User: The target is a putative transcriptional regulator from the Terrabacteria group.

Target sequence: MKPLAEYRKQKNMTQLQLHKATGIPVSSIAMYETGQRTPSLARARKLADYFDVSTDDIFFGNKVHEKRAITIGNQSKLA

Starting antibody Fv: VH: QVQLVQSGAEVKKPGASVKVSCKASGYTDDRGPLNWVRQAPGQGLEWMGWIIPLVDSTDYAQKVQGRVTMTADTSTSTAYMDLRSLRSDDTAVYYCARSSRRGLRRALDVWGQGTTVTVSS VL: DIVMTQTPLSLSVTPGQPASISCKSSQSLLRSGGGYYLYWYLQKPGQPPQLLIYEGTKRLSGVPDRFSGSGSGTDFTLKISRVEAEDVGIYYCMQSKGNRRTFGQGTKVEIK

Predicted structure:
């Protein structure tokens, strides 16, 4: 998930520091940031709460509207 | 409930350094940022930077980048702002500020009383 | 950095009359889940700033209901429906969309 890496870097944090702040394993954070794995709803909420953003921001950020041409229009309602 | 108590007023000469402390009492959340904001006489508020005490992550305003160091000691619940190479236009009241709760992490709803730093020759 | 521009910089109000303060940001402050990365503060003489409005429109607990925040995207307004003597001070908007906060220049509100 590219948005998670952006939020982490805005806090000037390594993945290890984010693990220390949230309790989420470093390997999981790495997979979320590369898109190899999607966080569970519980972990997405924990990350969203930590960064004070919505869970949609953690999953998608603002790229849902930018990637609309790739995905059918019904996904535009997910924001 | 968190309260922030800052160190006392300082008078410094140009070229010196100042280190202002900010002690949290009551509940504290070391995972969230502790911000520093200054206000020159008759002027507006200027954000200087923050530190996340648990992980020692910092970010500084561009105007003070290179002259400021923010640190924290989580064992004493105390944050510090060290400003070096002082100039007369660094004369200001320096505040520490943070959120009181999770839903306000991006806000500054708890403020220290302020520390006056006077830089004069 | 996101630039915050306040108008007016000074406002003299007859007691009991309304006041309105504008704040404009150089970038949209819209949160994708609703609300805004926009905060209003009052600094009374000799005091630290105090938070009044968070997320653009929400009053902090204990703030009188004569204060209201509104706006969209880049244009925000703080309204005081009836100004009282205790409302005197300097009002600031602040953005926190990124990690670097920026404040407006401040609006001094005084009673004439």
């Amino acid at each position: 998930m590219k948005p998670l890496a952006e939020y982490r870097k805005q806090k000037n944090m390594t993945q290890l520091q984010l693990h220390k702040a949230t309790g989420i394993p470093v390997s999981s954070i790495a997979m979320y940031e590369t898109g190899q794995r999607t966080p569970s709803l519980a972990r997405a909420r924990k990350l969203a709460d930590y960064f004070d953003v919505s869970t949609d921001d953690i999953f998608f950020g603002n790229k849902v509207h930018e990637k609309r041409a790739i995905t059918i229009g019904n996904q535009s309602k997910l924001a | 409930q968190v309260q922030l108590v800052q160190s006392g007023a300082e008078v410094k000469k140009p070229g010196a350094s100042v280190k202002v402390s900010c002690k949290a009492s009551g509940y504290t959340d070391d995972r969230g940022p502790l911000n520093w904001v200054r206000q020159a006489p008759g002027q507006g508020l200027e954000w200087m930077g923050w530190i996340i005490p648990l992980v020692d992550s910092t970010d500084y305003a561009q105007k003070v980048q290179g002259r400021v160091t923010m640190t924290a000691d989580t064992s004493t619940s105390t944050a510090y702002m060290d400003l070096r190479s002082l100039r007369s236009d660094d004369t200001a009241v320096y505040y520490c500020a943070r959120s009181s709760r999770r839903g306000l992490r991006r806000a500054l709803d708890v403020w220290g009383q302020g520390t006056t730093v006077t830089v004069s020759s | 950095d996101i630039v915050m521009t306040q108008t007016p910089l000074s406002l003299s109000v007859t007691p009991g009359q309304p006041a309105s303060i504008s704040c404009k940001s150089s970038q949209s402050l819209l949160r994708s889940g609703g609300g805004y990365y926009l905060y209003w503060y009052l600094q009374k003489p000799g005091q630290p700033p105090q938070l009044l409005i968070y997320e653009g429109t929400k009053r902090l607990s204990g703030v009188p209901d004569r204060f209201s925040g509104s706006g969209s995207g880049t244009d925000f307004t703080l309204k005081i429906s009836r100004v009282e003597a205790e409302d005197v001070g300097i009002y600031y908007c602040m953005q926190s969309k990124g990690n670097r906060r920026t404040f407006g220049q401040g609006t001094k509100v005084e009673i004439k």

Reply: All structures and binding effects here are inferred by computation, not observed.

User: Numbering each chain sequentially (H: heavy, L: light), is the L:Y37S variant predicted to hold the target as well as before?

Reply: No, far less well. In CDR-L1, L:Y37 only grazes target D52, V53 and D57, yet serine leaves no reliable pose. The ring may help support the binding surface. The starting design remains the reference.

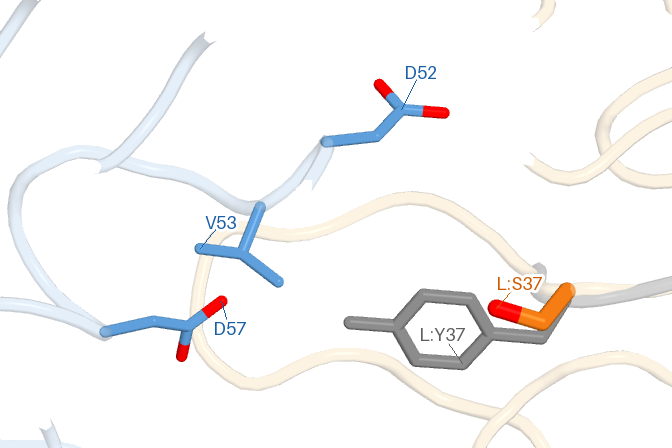
L:Y37S overlaid on the earlier pose, with the old side chain gray, the new one orange, and target D52, V53 and D57 blue. Dashes in these pictures mark polar contacts in a single prediction; the discussion ignores those that don't recur across predictions.

User: Would H:R106N with L:N99E bind better or worse than the reference?

Reply: Worse, by prediction. H:R106 in CDR-H3 hydrogen-bonds to the target backbone at F51 and D52, and L:N99 in CDR-L3 does so at Q10. The variant cannot be placed confidently. Asparagine may lack arginine's reach, and glutamate cannot donate such a bond, but their effects are not separated.

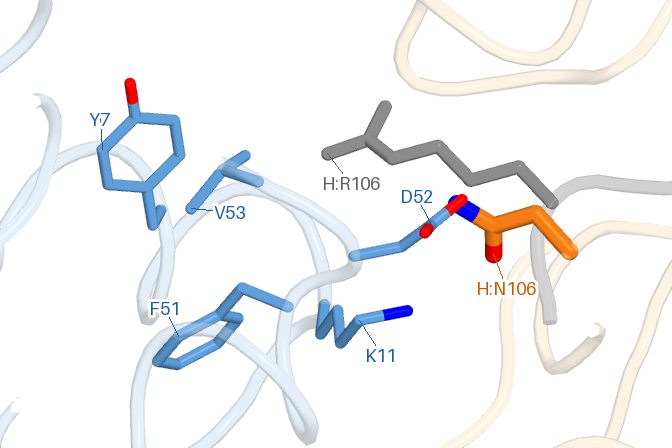
H:R106N with target Y7, K11, F51, D52 and V53.

User: Up, down or flat: how does H:V55T affect predicted binding?

Reply: Sharply down. H:V55 in CDR-H2 rests against target Q17 and bonds to it through its own backbone. Threonine is similar in shape but yields no dependable pose, suggesting that this spot prefers a nonpolar side chain.

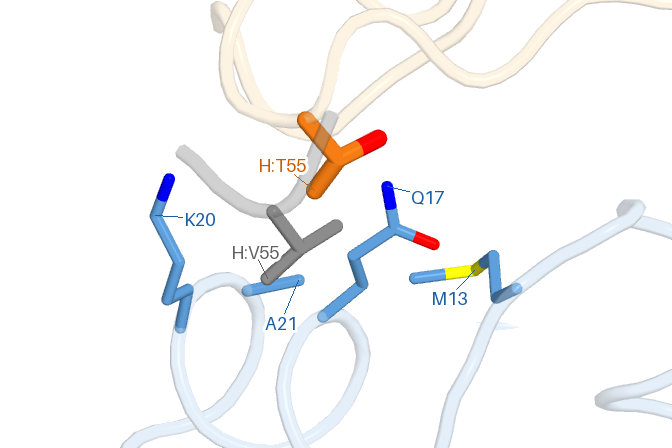
H:V55T with target M13, Q17, K20 and A21.

User: Is H:I52H expected to hold on as well as before?

Reply: No, much less well. H:I52 in CDR-H2 lies against target K11, while the histidine variant's placement is uncertain. A polar ring probably fits lysine's hydrocarbon stem less comfortably.

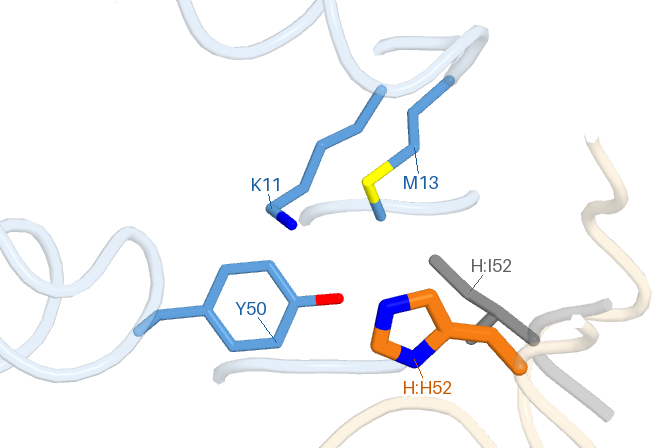
H:I52H with target K11, M13 and Y50.

User: Would H:L54P bind better or worse?

Reply: Worse than the reference, as modelled. H:L54 only brushes target K20 and A21, and proline gives no trustworthy pose. Its rigid backbone may distort CDR-H2.

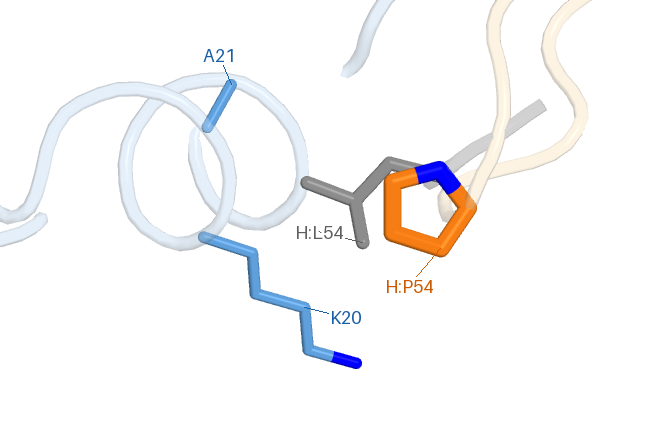
H:L54P with target K20 and A21.

User: Up, down or flat for H:T58S with L:N99Y?

Reply: Predicted binding goes down. The backbone of H:T58 bonds to target N12, while L:N99 nestles against target Q10 and K11. The new contacts are unresolved. Tyrosine could crowd its site, or serine could loosen CDR-H2.

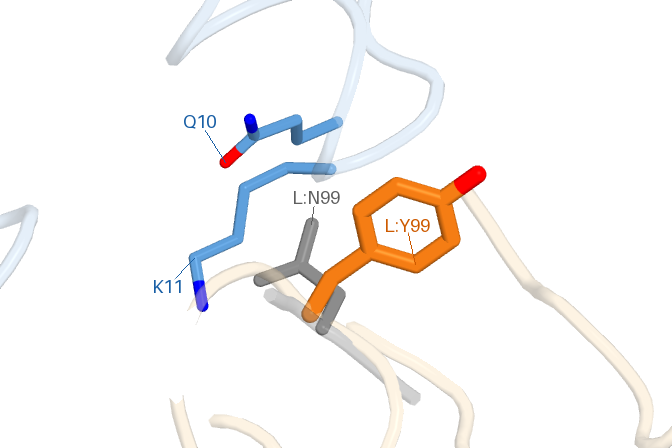
L:N99Y overlaid on the earlier pose, with target Q10 and K11.

User: Does H:P33D still hold the target as well?

Reply: Yes, and even better in the prediction, so it becomes the reference. H:P33 in CDR-H1 skims target K11. Aspartate makes no lasting contact, and L:S32 loses its hydrogen bond to target S54. The contacts do not explain the gain.

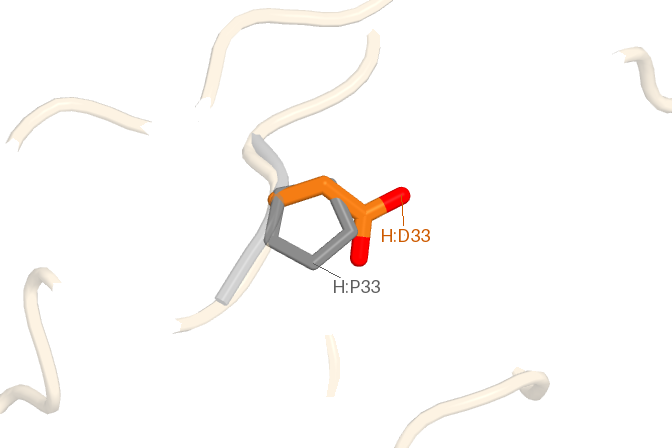
H:P33D, with the old binder overlaid on the new pose and no target residue near enough to draw.

User: Would H:S57V bind better or worse than this reference?

Reply: Far worse, by prediction. H:S57 in CDR-H2 hydrogen-bonds to the target backbone at K11 and N12, and valine leaves the pose unsettled. Losing the hydroxyl seems costly in this particular design.

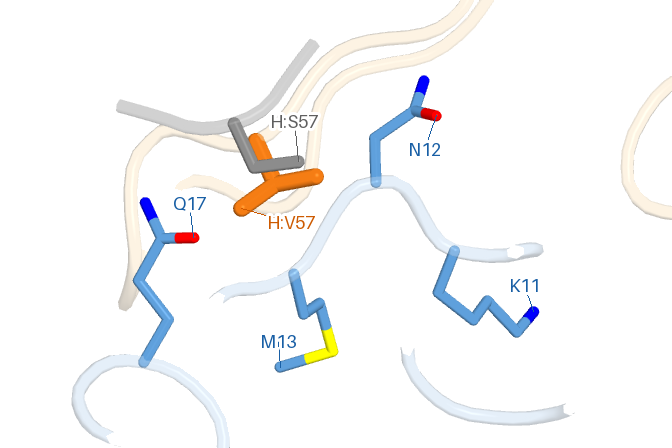
H:S57V with target K11, N12, M13 and Q17.

User: Up, down or flat for H:R101G?

Reply: Computed binding goes steeply down. H:R101 has no persistent target contact, and the variant has no reliable placement, so contacts offer no explanation. Glycine might make CDR-H3 too flexible.

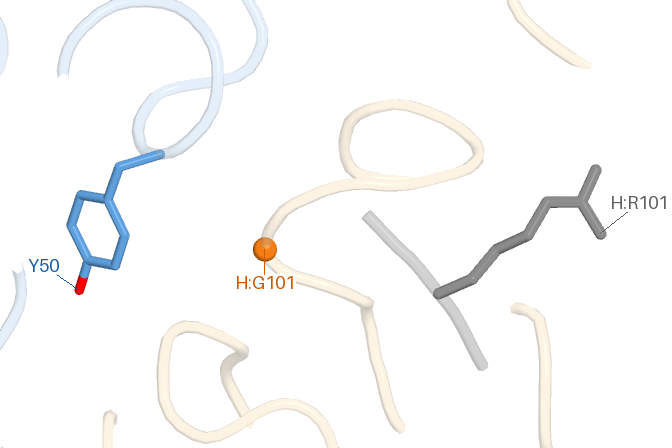
H:R101G overlaid on the earlier pose, with target Y50.

User: With H:D56G and L:E55R, does the antibody hold on as well as before?

Reply: Yes, it is predicted to hold better, and both changes carry forward. L:E55 in CDR-L2 puts a negative charge near target D52, and arginine turns that likely repulsion into a salt bridge. Neither H:D56 nor its replacement steadily touches the target. Elsewhere, H:S57 trades its bond to target N12 for packing, H:R105 loses its bridge to target D49, and L:R31 loses its bond to target D52's backbone. The charge reversal plausibly drives the gain, but is not tested alone.

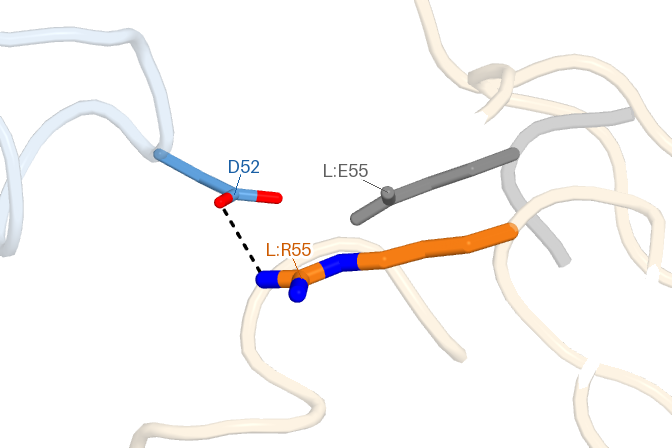
L:E55R with target D52.

User: Would H:R106L with L:S32F bind better or worse?

Reply: Far worse, as computed. In the reference, H:R106 bonds to target F51's backbone and pairs with target D52, while L:S32 in CDR-L1 hydrogen-bonds to target S54 and D57. No convincing pose emerges. Neither hydrophobic side chain can supply those polar bonds, so either could be responsible.

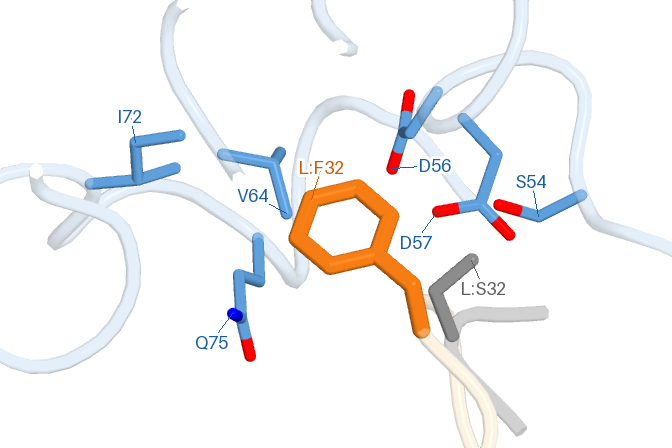
L:S32F with nearby target residues, including S54, D56 and D57.

User: Up, down or flat for H:R31S with L:L30Y?

Reply: Up in predicted binding, and both join the reference. In CDR-H1, H:S31 keeps arginine's packing against target A21 and its main-chain bond to target Y50, so the long side chain appears unnecessary. In CDR-L1, neither L:L30 nor L:Y30 keeps hold of the target. These unchanged contacts leave the improvement unexplained.

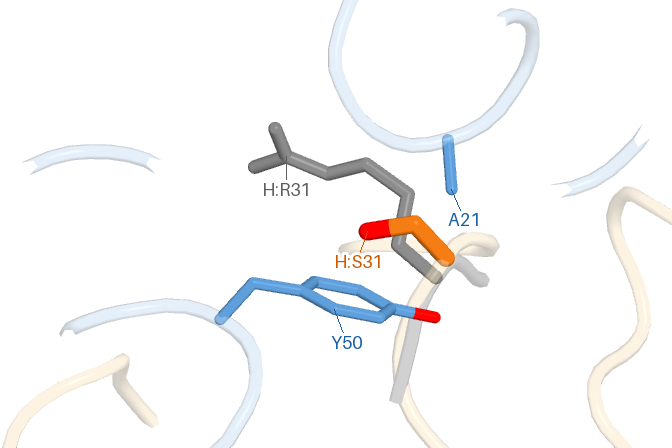
H:R31S with target A21 and Y50.

User: Does L:G33E with L:R55E hold on as well as before?

Reply: No, its predicted hold is far weaker. L:G33 in CDR-L1 hardly reaches target S54, whereas glutamate meets target M1, Y7 and V53, bonding to Y7 and forming a salt bridge with K2. However, L:R55E removes the bridge to target D52, H:V55 leaves target K20, and L:S32 loses its bond to target S54. Added negative charge near an acidic patch may outweigh the new contacts.

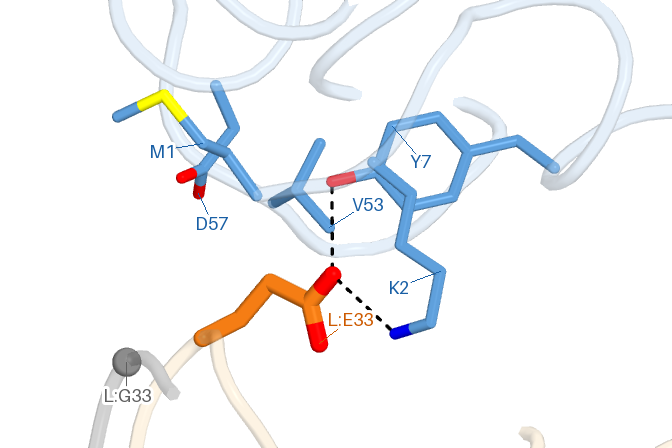
L:G33E, with the old binder overlaid on the new pose, and target M1, K2, Y7, V53 and D57.

User: Would H:D33E with H:S57T bind better or worse?

Reply: Neither; predicted binding is about the same, so the reference stays. H:D33 barely reaches target K11, while the longer glutamate forms a salt bridge with it. H:T57 keeps serine's bond to target K11's backbone and extends its packing from N12 to M13. H:L54 also settles against target K20. Extra contacts need not bring a net gain.

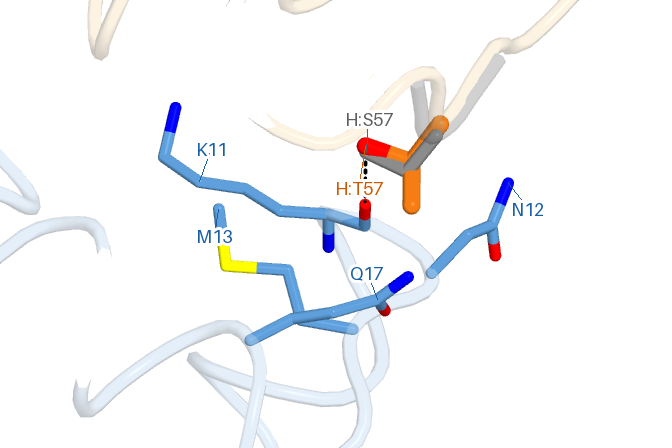
H:S57T with target K11, N12, M13 and Q17.

User: Up, down or flat for H:S31V with L:Y37K?

Reply: Down, by prediction. H:V31 touches target A21 and Y50 but loses the main-chain bond to Y50. L:K37 replaces tyrosine's bond to target D52's backbone with a salt bridge. H:R105 regains its bridge to target D49 but loses its bond to Y50, L:R31 gains bonds to the target backbone at F51 and D52, and H:I52 parts from target K11 and M13. The gains may not repay the lost packing and hydrogen bonds.

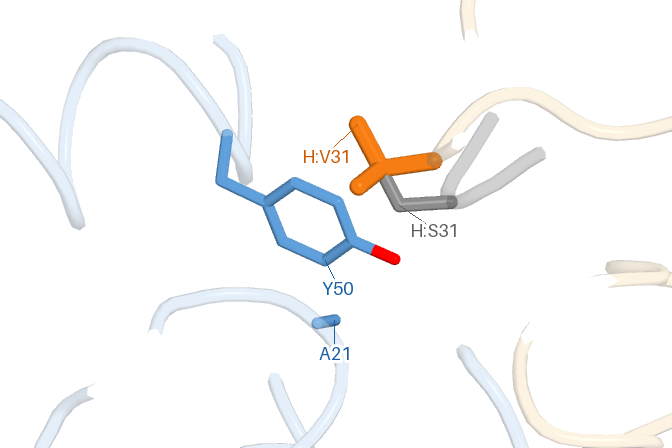
H:S31V with target A21 and Y50.

User: Does H:S57V with H:R105K still hold the target as well?

Reply: Yes, about as well in the prediction, and the reference stands. H:V57 gives up the bond to target K11 but lies against N12 and M13. H:R105 bonds to and rests on target Y50, whereas lysine only skims D49, Y50 and D52. H:I52 also loses contact with target K11, and H:V55 its bond to Q17. The contacts do not explain why valine is tolerated now; the surrounding changes may matter.

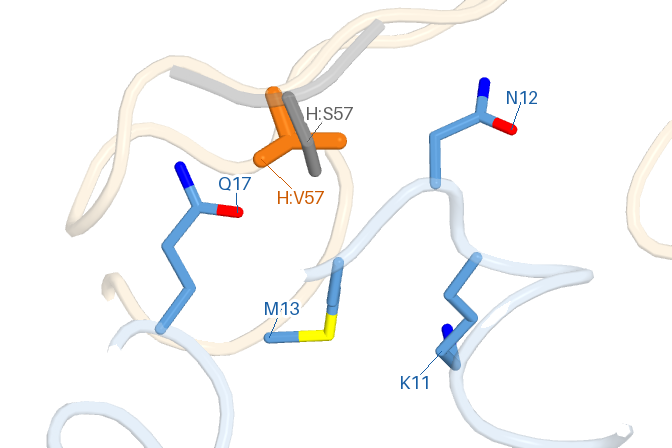
H:S57V with target K11, N12, M13 and Q17.

User: Which design is best overall?

Reply: The one carrying H:R31S, H:P33D, H:D56G, L:L30Y and L:E55R, predicted to bind far better than the start.

Final sequence: VH: QVQLVQSGAEVKKPGASVKVSCKASGYTDDSGDLNWVRQAPGQGLEWMGWIIPLVGSTDYAQKVQGRVTMTADTSTSTAYMDLRSLRSDDTAVYYCARSSRRGLRRALDVWGQGTTVTVSS VL: DIVMTQTPLSLSVTPGQPASISCKSSQSLYRSGGGYYLYWYLQKPGQPPQLLIYRGTKRLSGVPDRFSGSGSGTDFTLKISRVEAEDVGIYYCMQSKGNRRTFGQGTKVEIK

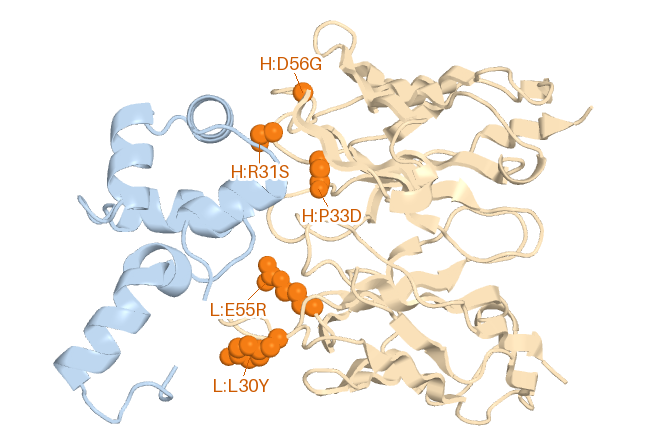
The final complex, with the target pale blue, the binder pale orange and the changed side chains as orange spheres.

User: What does this target want from a binder?

Reply: The predictions favor positive charge around target D52, supplied by H:R106, L:R31 and L:R55. They also favor hydrogen-bond donors: L:S32 for target S54 and D57, L:Y37 for the target backbone at D52, and L:N99 for that at Q10.

Along target K11, M13, Q17 and K20, they favor nonpolar packing from H:W50, H:I52 and H:V55. Serine suffices at H:31, which, like H:T58, bonds through its backbone. A small hydroxyl side chain is the safer choice at H:57, where valine's effect depends on context.

They argue against acidic residues facing target D52, polar replacements at H:52 or H:55, and shrinking L:Y37 to serine. Proline at H:54 and glycine at H:101 are also disfavored, although the original residues have little contact with the target.